# Fitting a nanobody to a BolA family protein

An arginine projects from a helix of the target, a bacterial BolA family transcriptional regulator. It offers a partner both a charged tip for hydrogen bonds and a hydrocarbon stem for packing, and a tyrosine lies one turn further along. The binder is a nanobody of 113 residues, changed here one swap at a time. Every structure and binding outcome described comes from prediction, and none from measurement.

Target sequence: MELRERIENRLRDKLAAERVEIVDESHLHVGHEGARGGGGHLRAVIVSDRFAGQSAVERQRMVYGVLADEMKAEIHALSMQTLTPDEWNQQD

Starting nanobody: EVQLVESGGGVVQPGGSLRLSCVASRITVSESIMAWYRQTPGNQRDWLATIVSETLLIYADSVKGRFTVSRDNAKNTVYLQMNSLRPEDTALYYCRDMVDEYWGQGTLVTVSS

Co-folded model of the target and the binder:
């Protein structure tokens, strides 16, 4: 199973995430292109009701807790946006 | 605005040790998620270690057992203790606030025989 699919499945399962969007951002870092191909440099948008009442720090700690194994070996950089469904719908 | 200032870099022989510091302002390191990265020329910044919480510290497999991340809340400072250094550890080392996505300016570590 591909890394992005494993991350999505784990977040849906462990955080009841109703939306998970994973983007490979390896090519977006100035001066970082070249020696290593894509993958491992990810930006995630995660939408879950379980974030309600939680600060940004608390939300990210929940995500890191779910993804600790992937961070150790397969994720080389991770940025995330953690939203409730209401927050997601208010972005427009 | 958040500022992160790394220090403690320098030139060291293989097998040596260095301790890097990252002093933060306008955030409290104990109330954020702090990480260390490094960058070699022509490559992406690579993650090394993260202090997620008091009880969750995560290390990249490439540095596990050699590098230790810690913090001093009274000084609002994060540390990276680097032991058993190798020439391939030569890089610019960055501190990062993962929550607000701020980077420090970097401190250079050179490991050479």
């Amino acid at each position: 199973m591909e890394l992005r699919e494993r991350i999505e499945n784990r977040l849906r399962d462990k955080l009841a995430a109703e939306r998970v969007e994973i983007v490979d951002e390896s090519h977006l870092h100035v001066g970082h292109e070249g020696a290593r191909g894509g993958g491992g440099h990810l930006r995630a948008v995660i939408v879950s009701d379980r974030f309600a009442g939680q600060s940004a720090v608390e939300r990210q700690r929940m995500v890191y807790g779910v993804l600790a194994d992937e961070m150790k070996a397969e994720i080389h950089a991770l940025s995330m946006q953690t939203l409730t469904p209401d927050e997601w719908n208010q972005q427009d | 605005e958040v500022q992160l200032v790394e220090s403690g870099g320098g030139v060291v022989q293989p097998g040596g040790s260095l301790r890097l510091s990252c002093v933060a302002s306008r955030i409290t390191v104990s109330e954020s998620i702090m990480a260390w990265y490094r960058q070699t020329p022509g490559n992406q910044r690579d993650w090394l270690a993260t202090i997620v919480s008091e009880t969750l510290l995560i290390y990249a497999d490439s540095v596990k057992g050699r590098f230790t991340v810690s913090r001093d809340n009274a000084k609002n400072t994060v540390y990276l203790q680097m032991n058993s250094l190798r020439p391939e550890d030569t890089a610019l080392y960055y501190c990062r606030d993962m929550v607000d996505e701020y980077w420090g300016q970097g401190t250079l570590v050179t490991v050479s025989s």

Residues are numbered sequentially along each chain, without an antibody numbering scheme. In the starting model, the binder's CDR1 and CDR2 loops gather around that arginine and tyrosine, target R61 and Y64. CDR3 reaches target V57 on the helix and R43 and S79 on the strands, while the binder's framework lies against target H41, M71, K72, H76 and A77.

## Step 1. V99S

Binder V99, in CDR3, rests against target V57, and the swap replaces it with a small, polar serine. On this prediction, V99S would make binding much weaker than that of the starting design. The variant finds no reliable placement on the target, so its contacts cannot be read. Serine is probably a poor substitute where two nonpolar side chains meet.

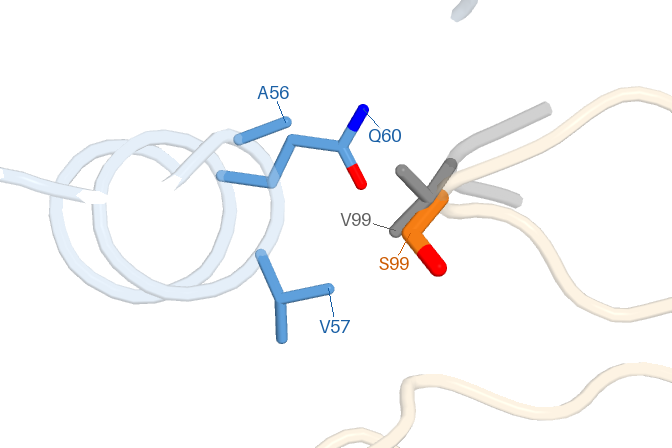
Close-up of V99S, with the old side chain in gray, the new one in orange and target A56, V57 and Q60 in blue. The close-ups each come from a single predicted structure, whose polar contacts are dashed; the text follows the consensus of the predictions, so the two can differ.

## Step 2. E31I

Binder E31, in CDR1, only grazes target V57 and R61, and here becomes a hydrophobic isoleucine. In simulations of the complex, the E31I variant is predicted to bind far less favorably than the starting design. No trustworthy binding geometry emerges, and the glutamate's faint contacts do not explain so large a loss. Perhaps this part of the loop needs a side chain that is comfortable in water.

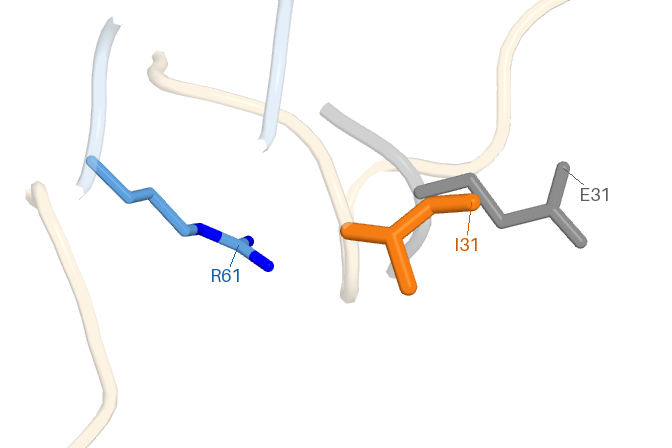
The E31I swap beside target R61.

## Step 3. V52Q

Binder V52, in CDR2, lies against target R61 and Y64 and has a backbone hydrogen bond with R61. Glutamine is longer and ends in a polar amide. The V52Q variant is predicted to engage the target much less strongly than the starting design does. The model cannot place it with confidence, which suggests that the space beside these target residues suits a compact, nonpolar group.

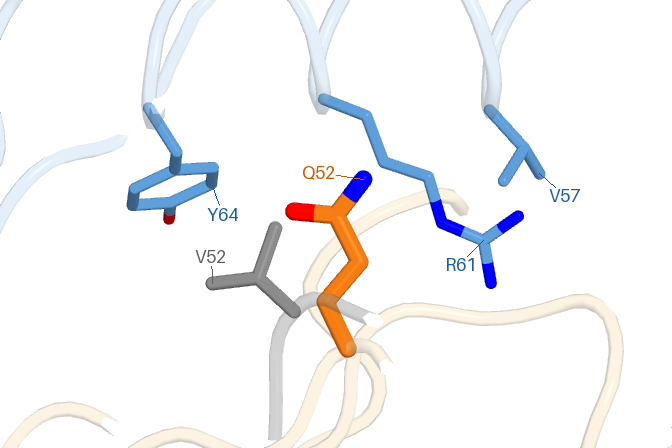
The V52Q variant laid onto the earlier design's pose, with target V57, R61 and Y64.

## Step 4. Y59L

Binder Y59, in CDR2, makes only glancing contact with target K72, and the swap trades its ring for leucine. Predicted binding by the Y59L variant surpasses that of the starting design, making it the best design so far.

The leucine is just as marginal a neighbor of target K72, but contacts appear elsewhere. Binder Q44 hydrogen-bonds to the backbone of target E25, binder D46 hydrogen-bonds to target H41, and binder I58 meets target Y64. The benefit seems indirect, possibly a small change in how the nanobody sits.

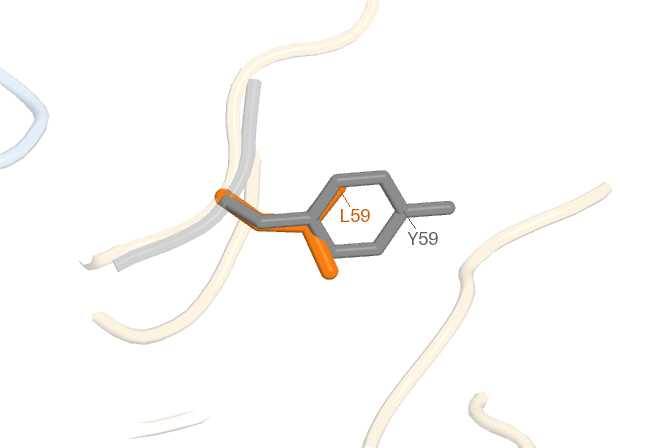
The Y59L swap, with no target residue near enough to be drawn.

## Step 5. S53T

Binder S53, in CDR2, sits against target R61. Threonine keeps the hydroxyl and adds a methyl branch. The S53T variant is expected to bind the target worse than the best design so far, and serine stays. The threonine scarcely reaches the arginine, so its branch may hinder the close approach that serine allows.

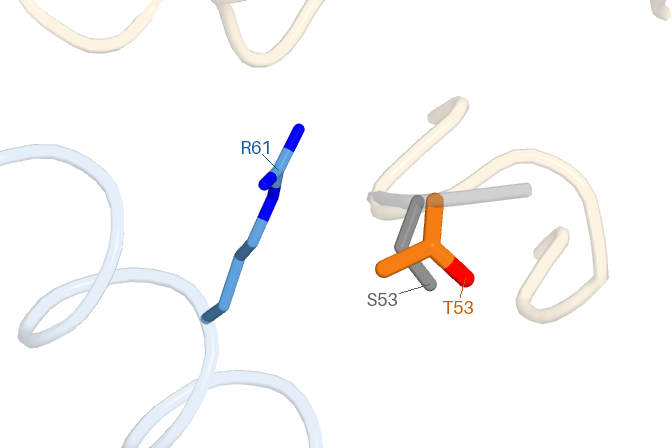
The S53T swap next to target R61.

## Step 6. M98E

Binder M98, in CDR3, brushes target Q60, Y64 and L78. Glutamate puts a negative charge in place of its nonpolar chain. When M98E is modeled, the complex is stabilized, and the best design so far becomes Y59L/M98E.

The glutamate touches the same residues just as lightly, while binder I33 gains packing against target V57. These contacts leave the cause unclear. A loosely buried position may suit a charged group, and the loops may settle differently as a result.

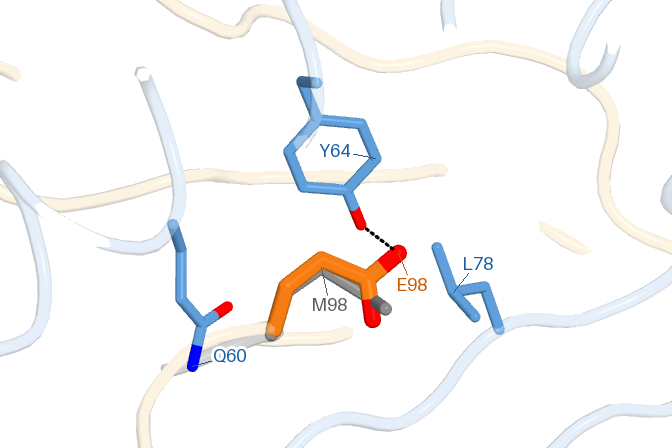
The M98E swap with target Q60, Y64 and L78.

## Step 7. E101G

Binder E101, in CDR3, forms a salt bridge with R43 on a target strand. Glycine removes the side chain altogether. On this prediction, E101G would weaken binding, so it is not carried forward.

The glycine has no lasting contact with the target. Binder Q44 gains a hydrogen bond to target H41, but binder R96 loses its bond to target S79, and binder V99 leaves target A56. The salt bridge plausibly helps hold the rest of CDR3 in place.

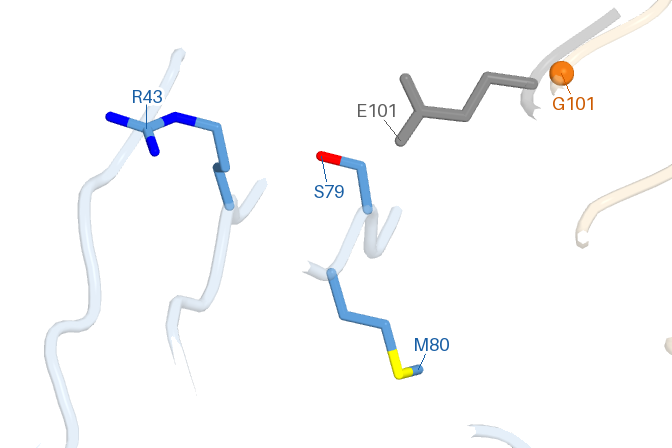
The E101G swap with target R43, S79 and M80.

## Step 8. E101N

The same binder glutamate, paired with target R43, now becomes asparagine, which is polar but shorter and neutral. The E101N variant is predicted to bind less favorably than the best design so far and is set aside. Asparagine finds no steady partner, and binder R96 and V99 again lose their holds on target S79 and A56. Taken with the glycine result, this points to a need for glutamate's charge, and perhaps its reach.

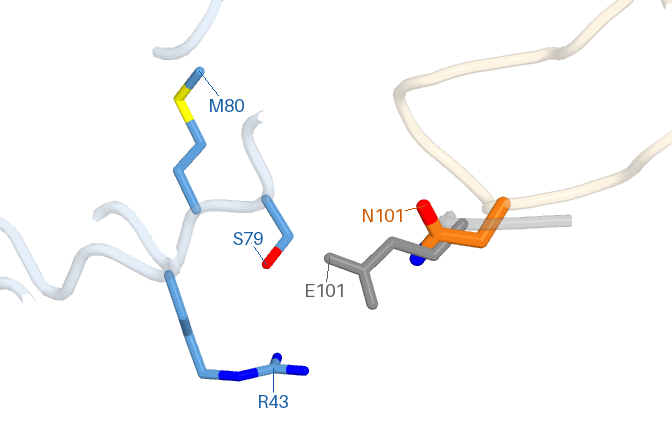
The E101N swap with target R43, S79 and M80.

## Step 9. S53G

Binder S53, which leans on target R61, is pared down to glycine. The S53G variant is predicted to engage the target far less strongly than the best design so far.

Position 53 falls out of steady contact. Target R61 also loses its backbone hydrogen bonds with binder S30 and S32 and its packing with binder I33, although binder T50 now meets target Y64. A missing side chain and a more flexible backbone probably loosen the whole arrangement around the arginine.

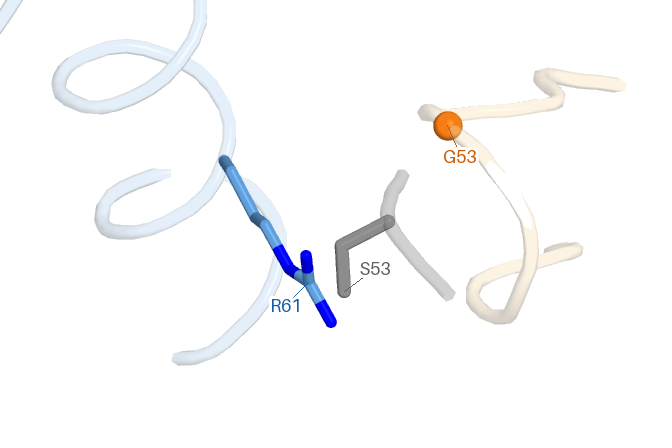
The S53G swap beside target R61.

## Step 10. I33M

Binder I33, in CDR1, spans target V57, Q60, R61 and Y64 on the helix. Methionine is also nonpolar, but is unbranched and more flexible. Computed binding by the I33M variant trails that of the best design so far by a wide margin.

Methionine keeps those contacts except the one with target V57. Binder S30 and S32 lose their backbone bonds with target R61, and binder I58 parts from target A68. The helix appears to reward isoleucine's shape as well as its hydrophobicity.

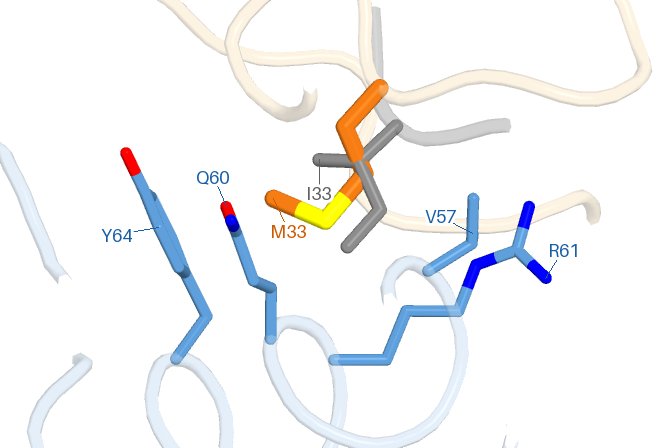
The I33M swap among target V57, Q60, R61 and Y64.

## Step 11. I58L

Binder I58, in CDR2, rests on target Y64, A68 and K72. Leucine is the same size but branches one carbon further out. The I58L variant is predicted to bind the target better, and the best design so far becomes I58L/Y59L/M98E. Leucine stays on target Y64 and A68 and exchanges K72 for M71, which likely gives it a more uniformly nonpolar bed.

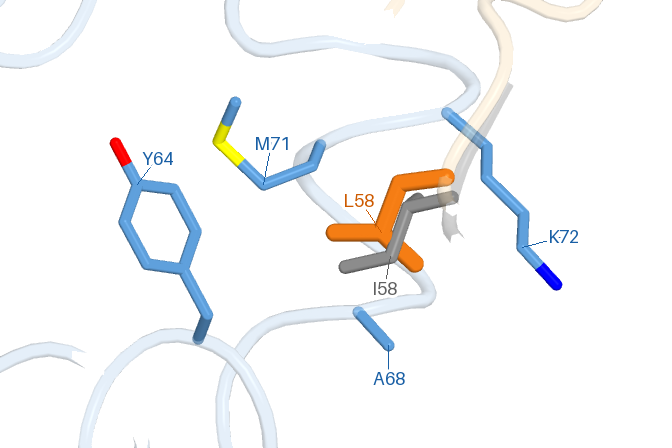
The I58L swap with target Y64, A68, M71 and K72.

## Step 12. V52W

Binder V52, tucked against target R61 and Y64, becomes a bulky tryptophan. When V52W is modeled, the complex is severely destabilized relative to the best design so far. There is no dependable pose to inspect. Since polar glutamine and aromatic tryptophan both fare badly here, excess size is the simplest shared explanation.

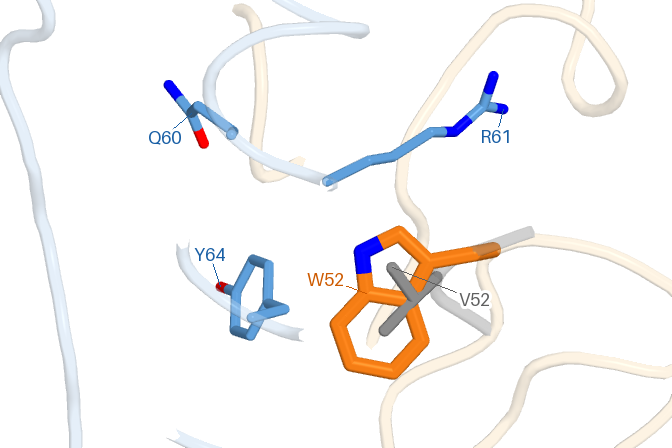
The V52W variant laid onto the earlier design's pose, with target Q60, R61 and Y64.

## Step 13. E31T

Binder E31, at the fringe of target V57 and R61, becomes a small, neutral threonine. On this prediction, E31T would leave binding about the same, and the glutamate is retained.

Threonine skims the same residues, and the backbone bonds of binder S30 and S32 with target R61 vanish at no evident cost. The negative charge thus looks dispensable. The contrast with isoleucine suggests that polarity matters more.

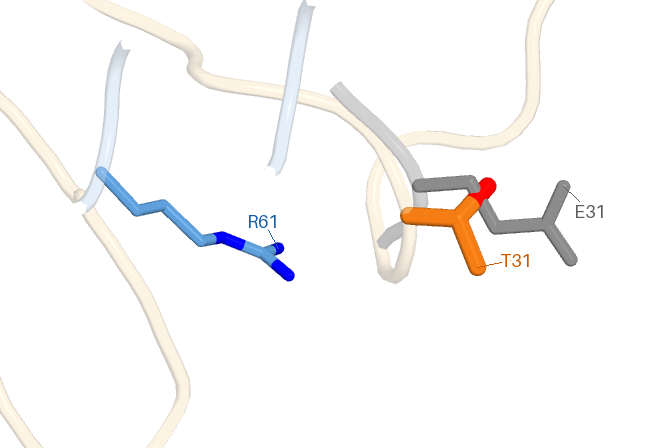
The E31T swap near target R61.

## Step 14. R96Y

Binder R96, in CDR3, hydrogen-bonds to S79 on a target strand, and is replaced by tyrosine. In simulations, the R96Y variant is predicted to bind less favorably than the best design so far. Tyrosine makes no persistent contact, although binder E98 now lies against target Y64. The rigid ring presumably cannot place a hydrogen-bonding group where the long, flexible arginine does.

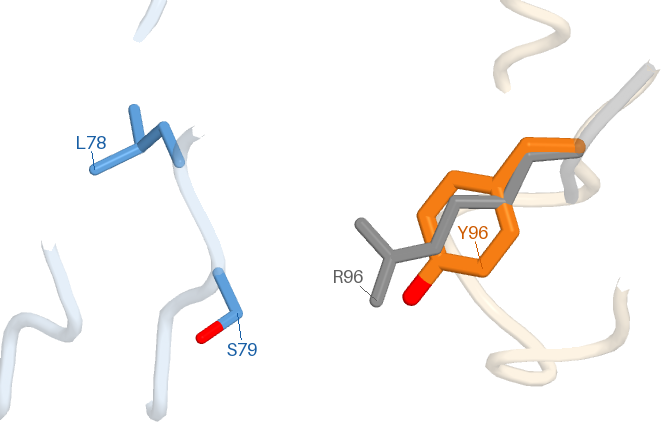
The R96Y swap with target L78 and S79.

## Step 15. S32N

Binder S32, in CDR1, has a backbone hydrogen bond with target R61, and becomes the somewhat larger asparagine. The S32N variant is predicted to engage the target about as strongly as the best design so far, which stays unchanged. Asparagine loses the bond and only brushes target V57 and R61, again implying that this bond contributes little.

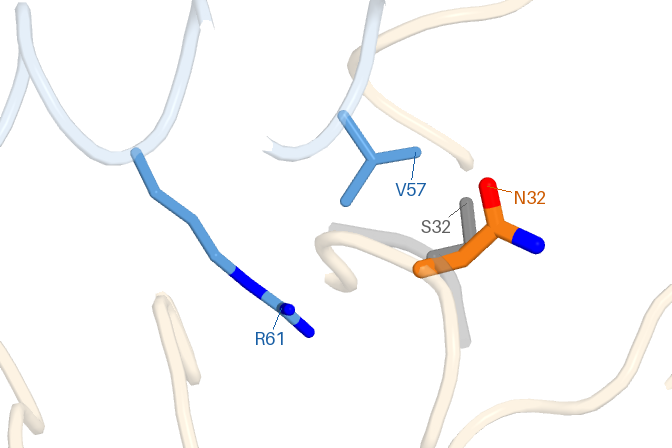
The S32N swap with target V57 and R61.

## Step 16. L56F

Binder L56, in CDR2, hardly reaches target Y64 and G65. Phenylalanine puts a broad, flat ring in its place. Predicted binding by the L56F variant surpasses that of the best design so far, and the swap is kept.

The ring packs against both residues, and binder L58 adds a contact with target K72. Glycine leaves the helix surface open, and covering it probably supplies the gain. There are apparent costs too: binder S30 and S32 lose their backbone bonds with target R61, binder Q44 leaves target H29, and binder R96 comes near the like charge of target R43.

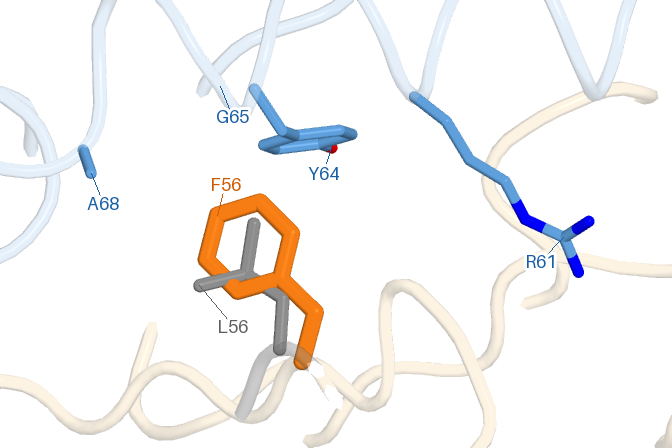
The L56F swap with target R61, Y64, G65 and A68.

## Step 17. S53W

Binder S53, still against target R61, is enlarged to tryptophan. The S53W variant is expected to bind the target far worse than the best design so far. It adopts no convincing position on the target, so crowding is only an inference. With glycine and threonine also disfavored, serine seems closely matched to the available space.

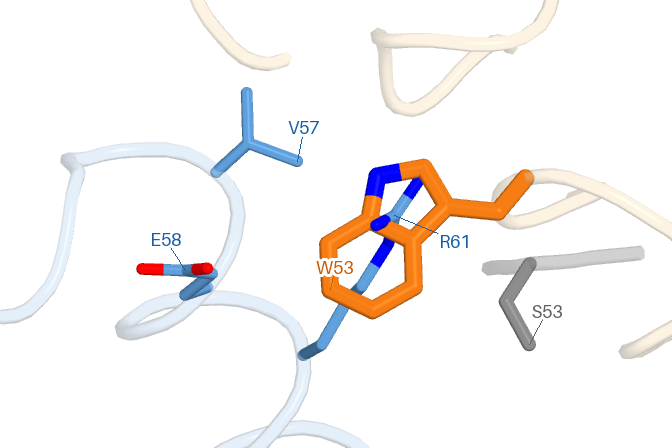
The S53W variant laid onto the earlier design's pose, with target V57, E58 and R61.

## The resulting design

The best design overall is L56F/I58L/Y59L/M98E. It is predicted to bind far better than the starting nanobody, and its interface is modeled with confidence.

Final sequence: EVQLVESGGGVVQPGGSLRLSCVASRITVSESIMAWYRQTPGNQRDWLATIVSETFLLLADSVKGRFTVSRDNAKNTVYLQMNSLRPEDTALYYCRDEVDEYWGQGTLVTVSS

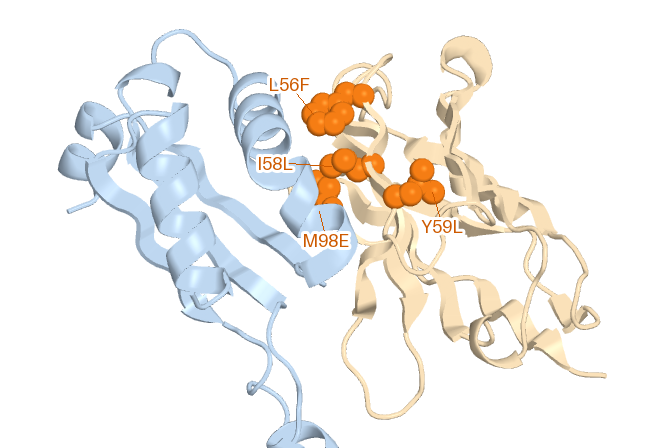
The whole final complex, with the target in pale blue, the binder in pale orange and the side chains that differ from the start as orange spheres.

## What this target wants from a binder

The predictions favor a close fit around target V57, R61 and Y64, provided by compact, branched, nonpolar side chains at binder I33, V52 and V99 and by serine at 53. Further along, the patch of target Y64, G65, A68 and M71 favors an aromatic ring at binder position 56 and leucine at 58.

On the target's strands, the predictions favor long, charged binder side chains, with E101 paired to target R43 and R96 bonded to target S79. Binder framework residues Y37, Q44 to W47 and D61 also make contacts, though no swap tests them. At the margins, binder L59 and E98 are favored, apparently for indirect reasons, while positions 31 and 32 tolerate the polar replacements tried.

The changes to avoid in the binder, on these predictions, are a larger residue at 52, a larger or smaller one at 53, methionine at 33, isoleucine at 31, serine at 99, and loss of the polar contacts made by 96 and 101.